The target is a carboxypeptidase regulatory-like domain-containing protein from Pirellulaceae. Its site is a patch of beta strands and neighbouring loops, faced by two helices of an 83-residue minibinder.

Target sequence: MSHNRILALSPMLLVLVTGCWSSGGPTTYPVKGLVQYEGKPVEDATVTLIPKQSDGRSASGTTNAEGTFEVTTYISPSLQAPGAMPGEYDIVVSKIEVRELDPDLNPQEAQAAFQKLGPPKNLLPKKYRSPNTSGLSVTIENGSPEPLALDLAD

Starting binder: DDEDEKIEKLIEMLAYLQAMQLVLKLMKKRLKKEMKGMSDEEAREDIKEMIKDLDKMEKEIKMLISMVHDALSEVAAEAKENQ

All structures and binding effects here come from computation, not measurement. Each variant makes one swap in the template, the best binder so far.

## Variant 1: position 18

Gln18, on the binder's first helix, hydrogen-bonds to target Thr46 and Ser60 and rests against Thr62. After p.Gln18His, how well does the binder bind?

Prediction: Probably better than before. His18 keeps the Ser60 bond and packs against both threonines, which a flat ring may cover better than a flexible amide. This becomes the template.

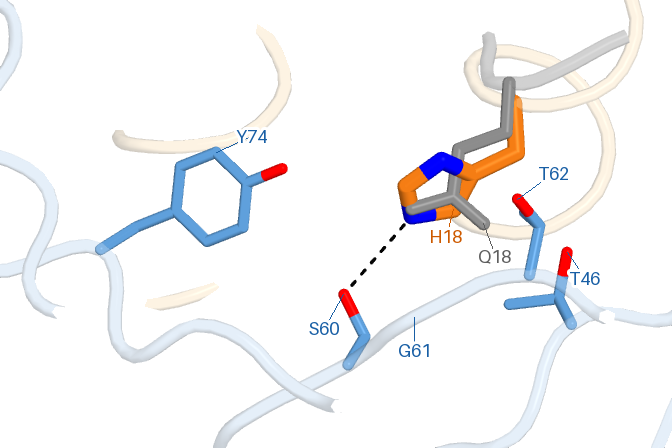
The p.Gln18His swap near target Thr46, Ser60 and Thr62, with the old side chain gray, the new one orange and target residues blue. Here and below, any dashes link polar atoms that lie close in one sampled model; the discussion ignores those that don't recur across predictions.

## Variant 2: position 81

Glu81, at the end of the binder's second helix, has no lasting target contact. Does p.Glu81Lys affect binding?

Prediction: It doesn't appear to. Lysine finds no steady partner either, which probably explains why reversing the charge matters little. The template stays.

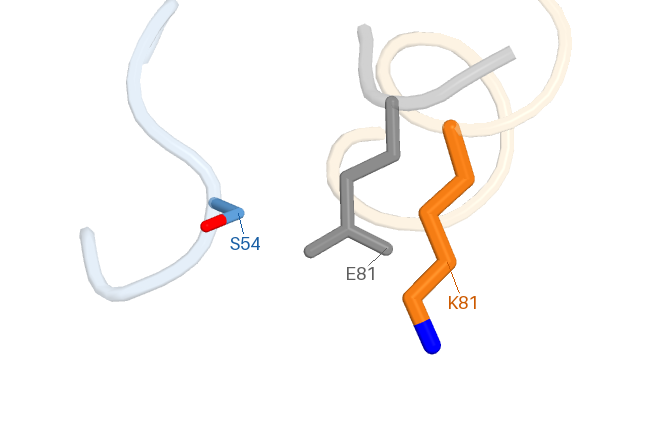
The p.Glu81Lys swap, with target Ser54.

## Variant 3: position 26

Leu26, on the binder's first helix, only grazes target Val98 and Glu100. Does p.Leu26Arg represent an improvement in binding?

Prediction: Yes, an improvement. Arg26 forms a salt bridge with target Asp44. A long, positive side chain seems to suit this acidic edge better than leucine. The swap is carried forward.

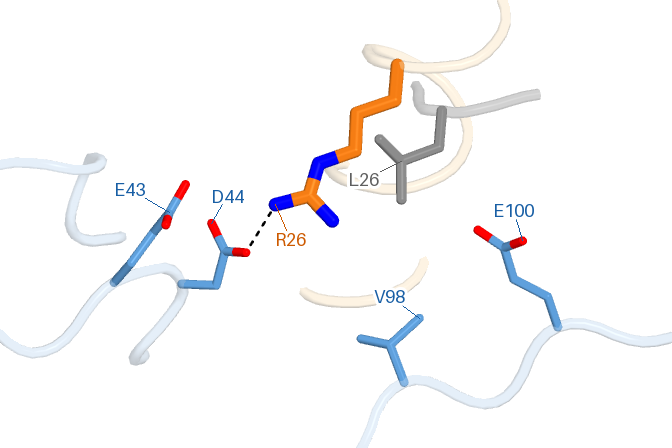
The p.Leu26Arg swap, with target Glu43, Asp44, Val98 and Glu100.

## Variant 4: position 70

Asp70, on the binder's second helix, forms a salt bridge with target Arg57. How would p.Asp70Glu change the interaction?

Prediction: It likely wouldn't change it. The longer glutamate holds no steady contact, suggesting that the bridge contributes little. The template keeps Asp70.

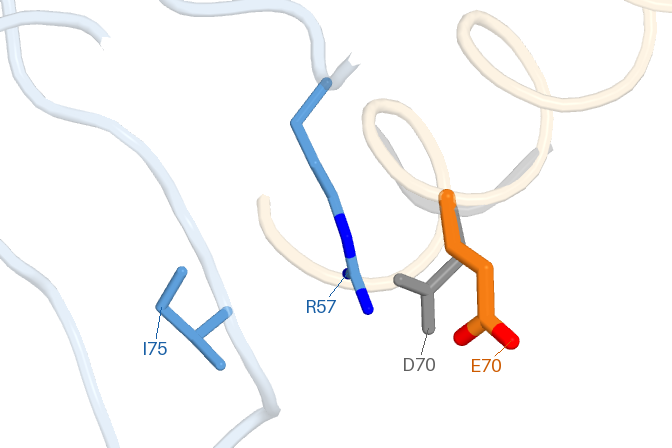
The p.Asp70Glu swap, with target Arg57 and Ile75.

## Variant 5: position 14

Leu14, on the binder's first helix, lightly brushes target Thr46, Thr48 and Ser60. How does p.Leu14Tyr alter the interaction?

Prediction: The interaction is enhanced. Tyr14 packs against Thr46 and Ser60 and hydrogen-bonds to Ser60, while binder His18 gives up its own bond to that serine. A ring with a polar tip plausibly suits these small, hydroxyl-bearing residues. Tyr14 joins His18 and Arg26 in the template.

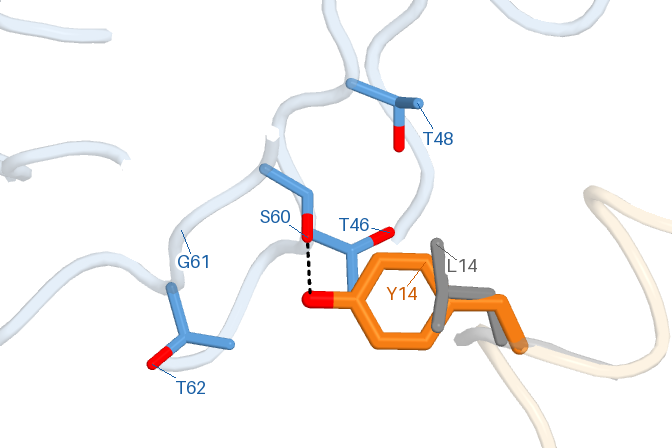
The p.Leu14Tyr swap, with target Thr46, Thr48 and Ser60.

## Variant 6: position 73

Ser73, on the binder's second helix, lies against target Arg57 and hydrogen-bonds to Ser58, including its backbone. Does p.Ser73Asn reduce or raise affinity?

Prediction: Affinity seems to decrease. Asn73 keeps those contacts, but binder His69 loses its backbone bond to target Ser58, and binder Ser66 its bond to target Gln80. The larger side chain may nudge the helix out of place. Ser73 stays.

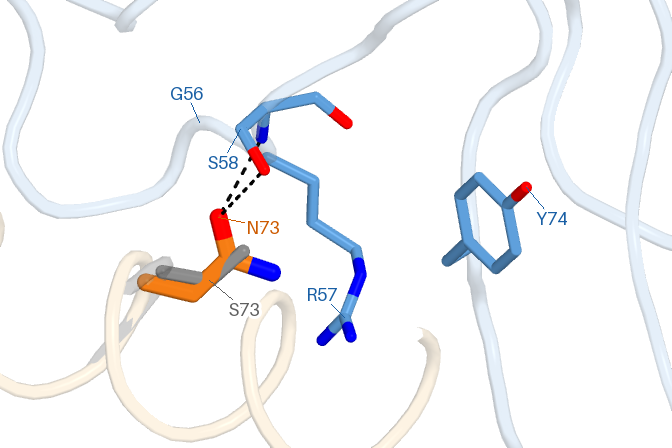
The p.Ser73Asn swap, with target Arg57 and Ser58.

## Variant 7: position 15

Ala15, on the binder's first helix, makes only glancing contact with target Thr46, Ser94 and Ile96. After p.Ala15Glu, how well does the binder bind?

Prediction: Probably far less well than before. Glu15 meets Ser94 and Ile96 and forms a salt bridge with target Arg129, but the binder shifts and its Tyr14 loses target Ser60. Making room for glutamate apparently costs more than the bridge repays. Ala15 stays.

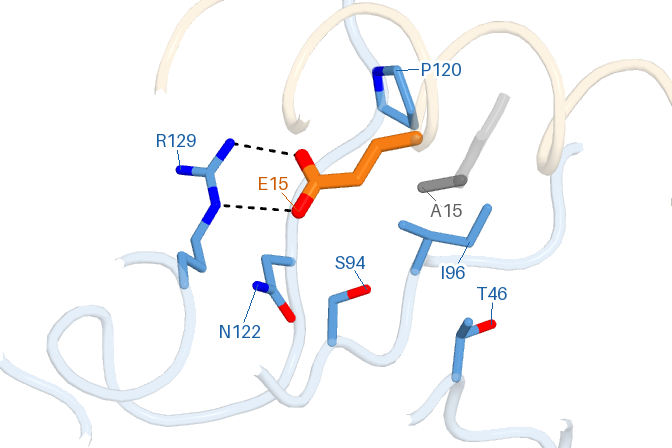
The p.Ala15Glu swap, with target Ser94, Ile96 and Arg129.

## Variant 8: position 62

Lys62, on the binder's second helix, has no consistent target contact. Does p.Lys62Leu affect binding?

Prediction: It seems to, and binding weakens greatly. Leu62 just reaches target Tyr74 and Pro77, while binder Ser66 loses target Tyr74 and Gln80. Other contacts form, however, and the size of the drop has no clear explanation. The swap is discarded.

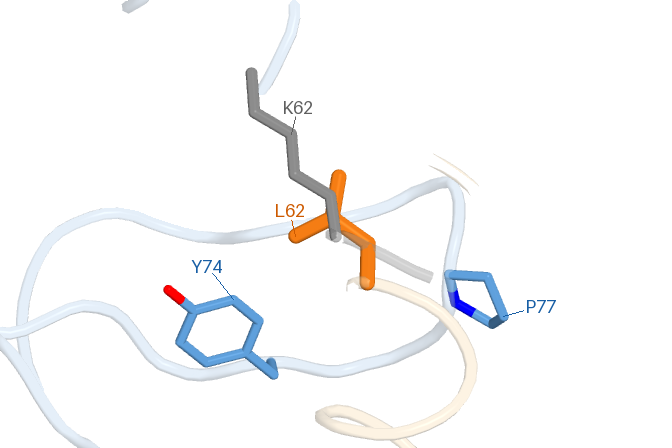
The p.Lys62Leu swap, with target Tyr74 and Pro77.

## Variant 9: position 50

Met50, on the binder's second helix, makes no stable contact with the target. Is p.Met50Arg an improvement?

Prediction: No; binding is neither better nor worse. Arg50 hydrogen-bonds to the backbone of target Pro103 and leans on Asp104. These peripheral contacts may be too exposed to water to add much. The template is unchanged.

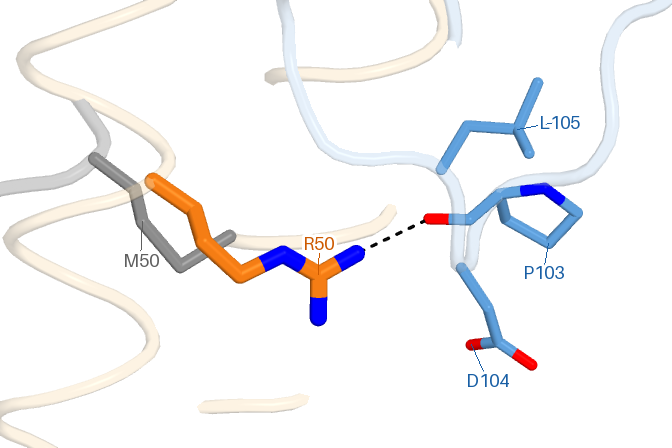
The p.Met50Arg swap, with target Pro103 and Asp104.

## Variant 10: position 69

His69, on the binder's second helix, has a backbone hydrogen bond with target Ser58, bonds to Ser60, and packs against Ser60 and Tyr74. How would p.His69Ala change the interaction?

Prediction: It would weaken it greatly. The binder adopts a different pose, with Ala69 only skimming target Thr48, Ile50 and Ser58. The histidine's combination of packing and hydrogen bonding probably anchors this helix. His69 stays.

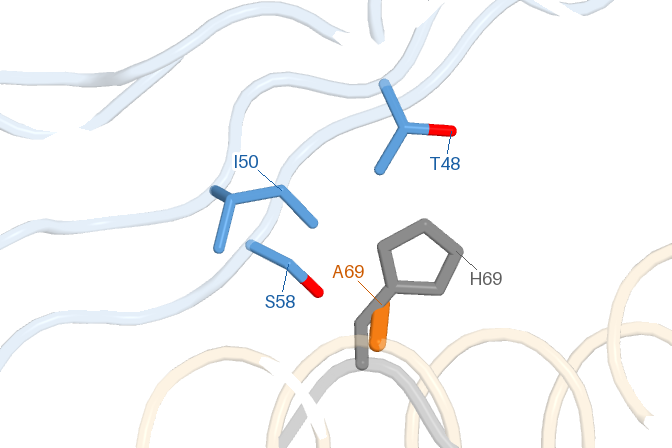
The p.His69Ala swap, with target Thr48, Ile50 and Ser58, and the old binder laid onto the new pose.

## Variant 11: position 22

Leu22, on the binder's first helix, sits against target Asp44 and Val98. How does p.Leu22Phe alter the interaction?

Prediction: The interaction is sharply diminished. Phe22 loses Val98 and hardly reaches Asp44. The rigid ring seems unable to settle where branched leucine fits. Leu22 is retained.

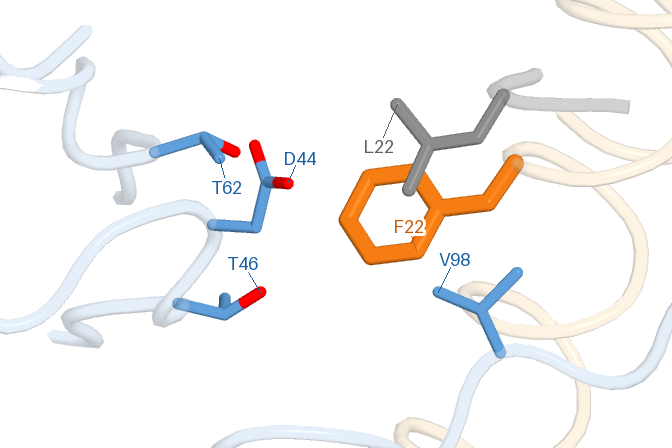
The p.Leu22Phe swap, with target Asp44 and Val98.

## Variant 12: position 69

The template's His69 contacts target Ser58, Ser60 and Tyr74. Does p.His69Gln reduce or raise affinity?

Prediction: Affinity seems to decrease steeply. Gln69 keeps the backbone bond with Ser58 and the Tyr74 contact, but loses Ser60. Alanine also lacks that contact, suggesting that the ring's fit against Ser60 matters. The template keeps histidine.

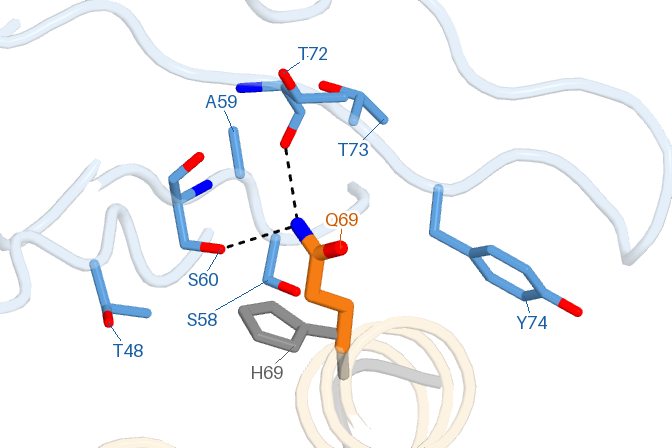
The p.His69Gln swap, with target Ser58, Ser60 and Tyr74.

## Variant 13: position 77

Ala77, late in the binder's second helix, rests on Ser54 in a target loop. After p.Ala77Val, how well does the binder bind?

Prediction: Probably less well than before. Valine touches the same serine, so the contacts don't explain the loss. Its branched side chain is less suited to helices, which may contribute. Ala77 stays.

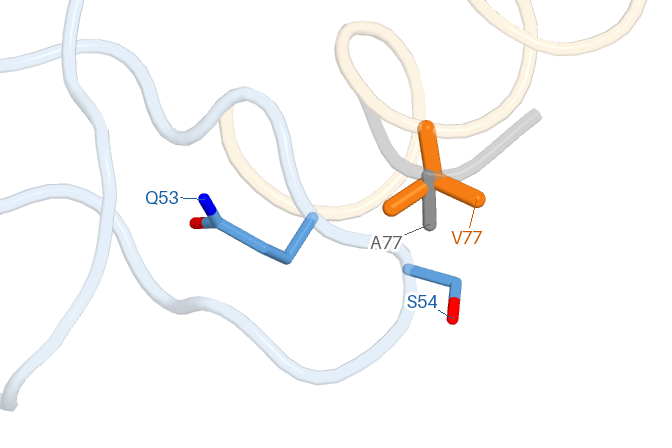
The p.Ala77Val swap, with target Gln53 and Ser54.

## Variant 14: position 11

Ile11, on the binder's first helix, nestles against target Thr48 and Val92. Does p.Ile11Tyr affect binding?

Prediction: It seems to, and binding weakens greatly. The variant cannot be placed on the target with confidence, so its contacts are unknown. Tyrosine may be too bulky for this spot. The swap is dropped.

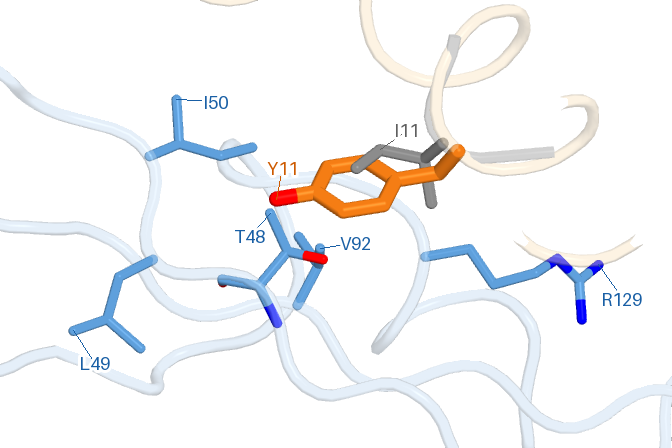
The p.Ile11Tyr variant laid onto the earlier design's pose, with target Thr48, Ile50 and Val92.

## Variant 15: position 14

The template's Tyr14 covers target Thr46 and Ser60 and hydrogen-bonds to the serine. Does p.Tyr14Gln represent an improvement?

Prediction: No, a large regression. Gln14 bonds to target Thr48 instead, and the pose shifts. Tyrosine outperforms both nonpolar leucine and polar glutamine, suggesting that this surface rewards broad packing together with the Ser60 bond. Tyr14 stays.

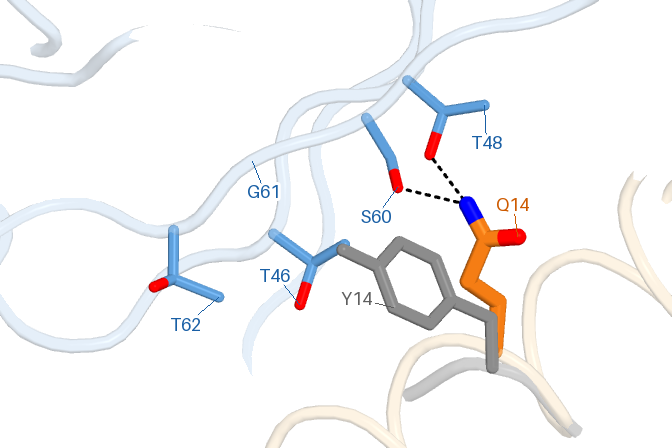
The p.Tyr14Gln swap, with target Thr46, Thr48 and Ser60.

## Variant 16: position 18

In the current template, His18 hydrogen-bonds to the backbone of target Asp44 and packs against Thr46 and Thr62. How would p.His18Ser change the interaction?

Prediction: It would weaken it considerably. Ser18 keeps only a faint contact with Thr46. Serine is probably too short, while the original glutamine has reach but lacks the ring's flat face. His18 stays.

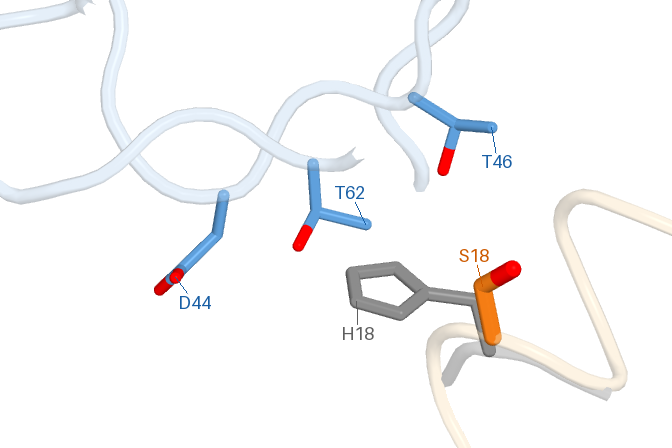
The p.His18Ser swap, with target Asp44, Thr46 and Thr62.

## What the target wants

The best design is variant 5, combining p.Leu14Tyr, p.Gln18His and p.Leu26Arg. It is predicted to bind far better than the starting binder, with a confidently modelled interface.

Final binder: DDEDEKIEKLIEMYAYLHAMQLVLKRMKKRLKKEMKGMSDEEAREDIKEMIKDLDKMEKEIKMLISMVHDALSEVAAEAKENQ

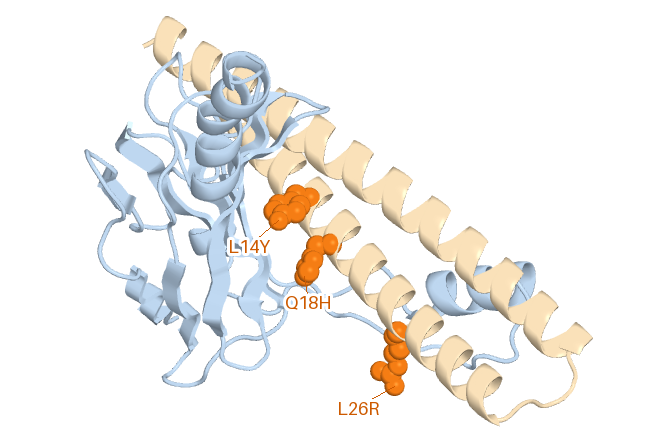
The final complex, with the target pale blue, the binder pale orange and side chains that differ from the start as orange spheres.

The predictions favor rings that can also hydrogen-bond over the target's serine- and threonine-rich strands: binder Tyr14 on Thr46 and Ser60, His18 on Thr46 and Thr62, and His69 on Ser60 and Tyr74. Beside these, they favor branched hydrophobic residues, binder Ile11 against target Thr48 and Val92, and Leu22 against target Asp44 and Val98. At binder position 26 they favor a long, positive side chain at the acidic edge. Arg26 pairs with target Asp44 when introduced and with Glu100 in the final model.

The predictions argue against enlarging binder Ala15, Ser73 or Ala77, placing aromatics at 11 or 22, removing the rings at 14, 18 or 69, and replacing Lys62 with leucine. The swaps tried at 50, 70 and 81 make little computed difference. A new salt bridge is no guarantee of better predicted binding, especially when it displaces the central contacts.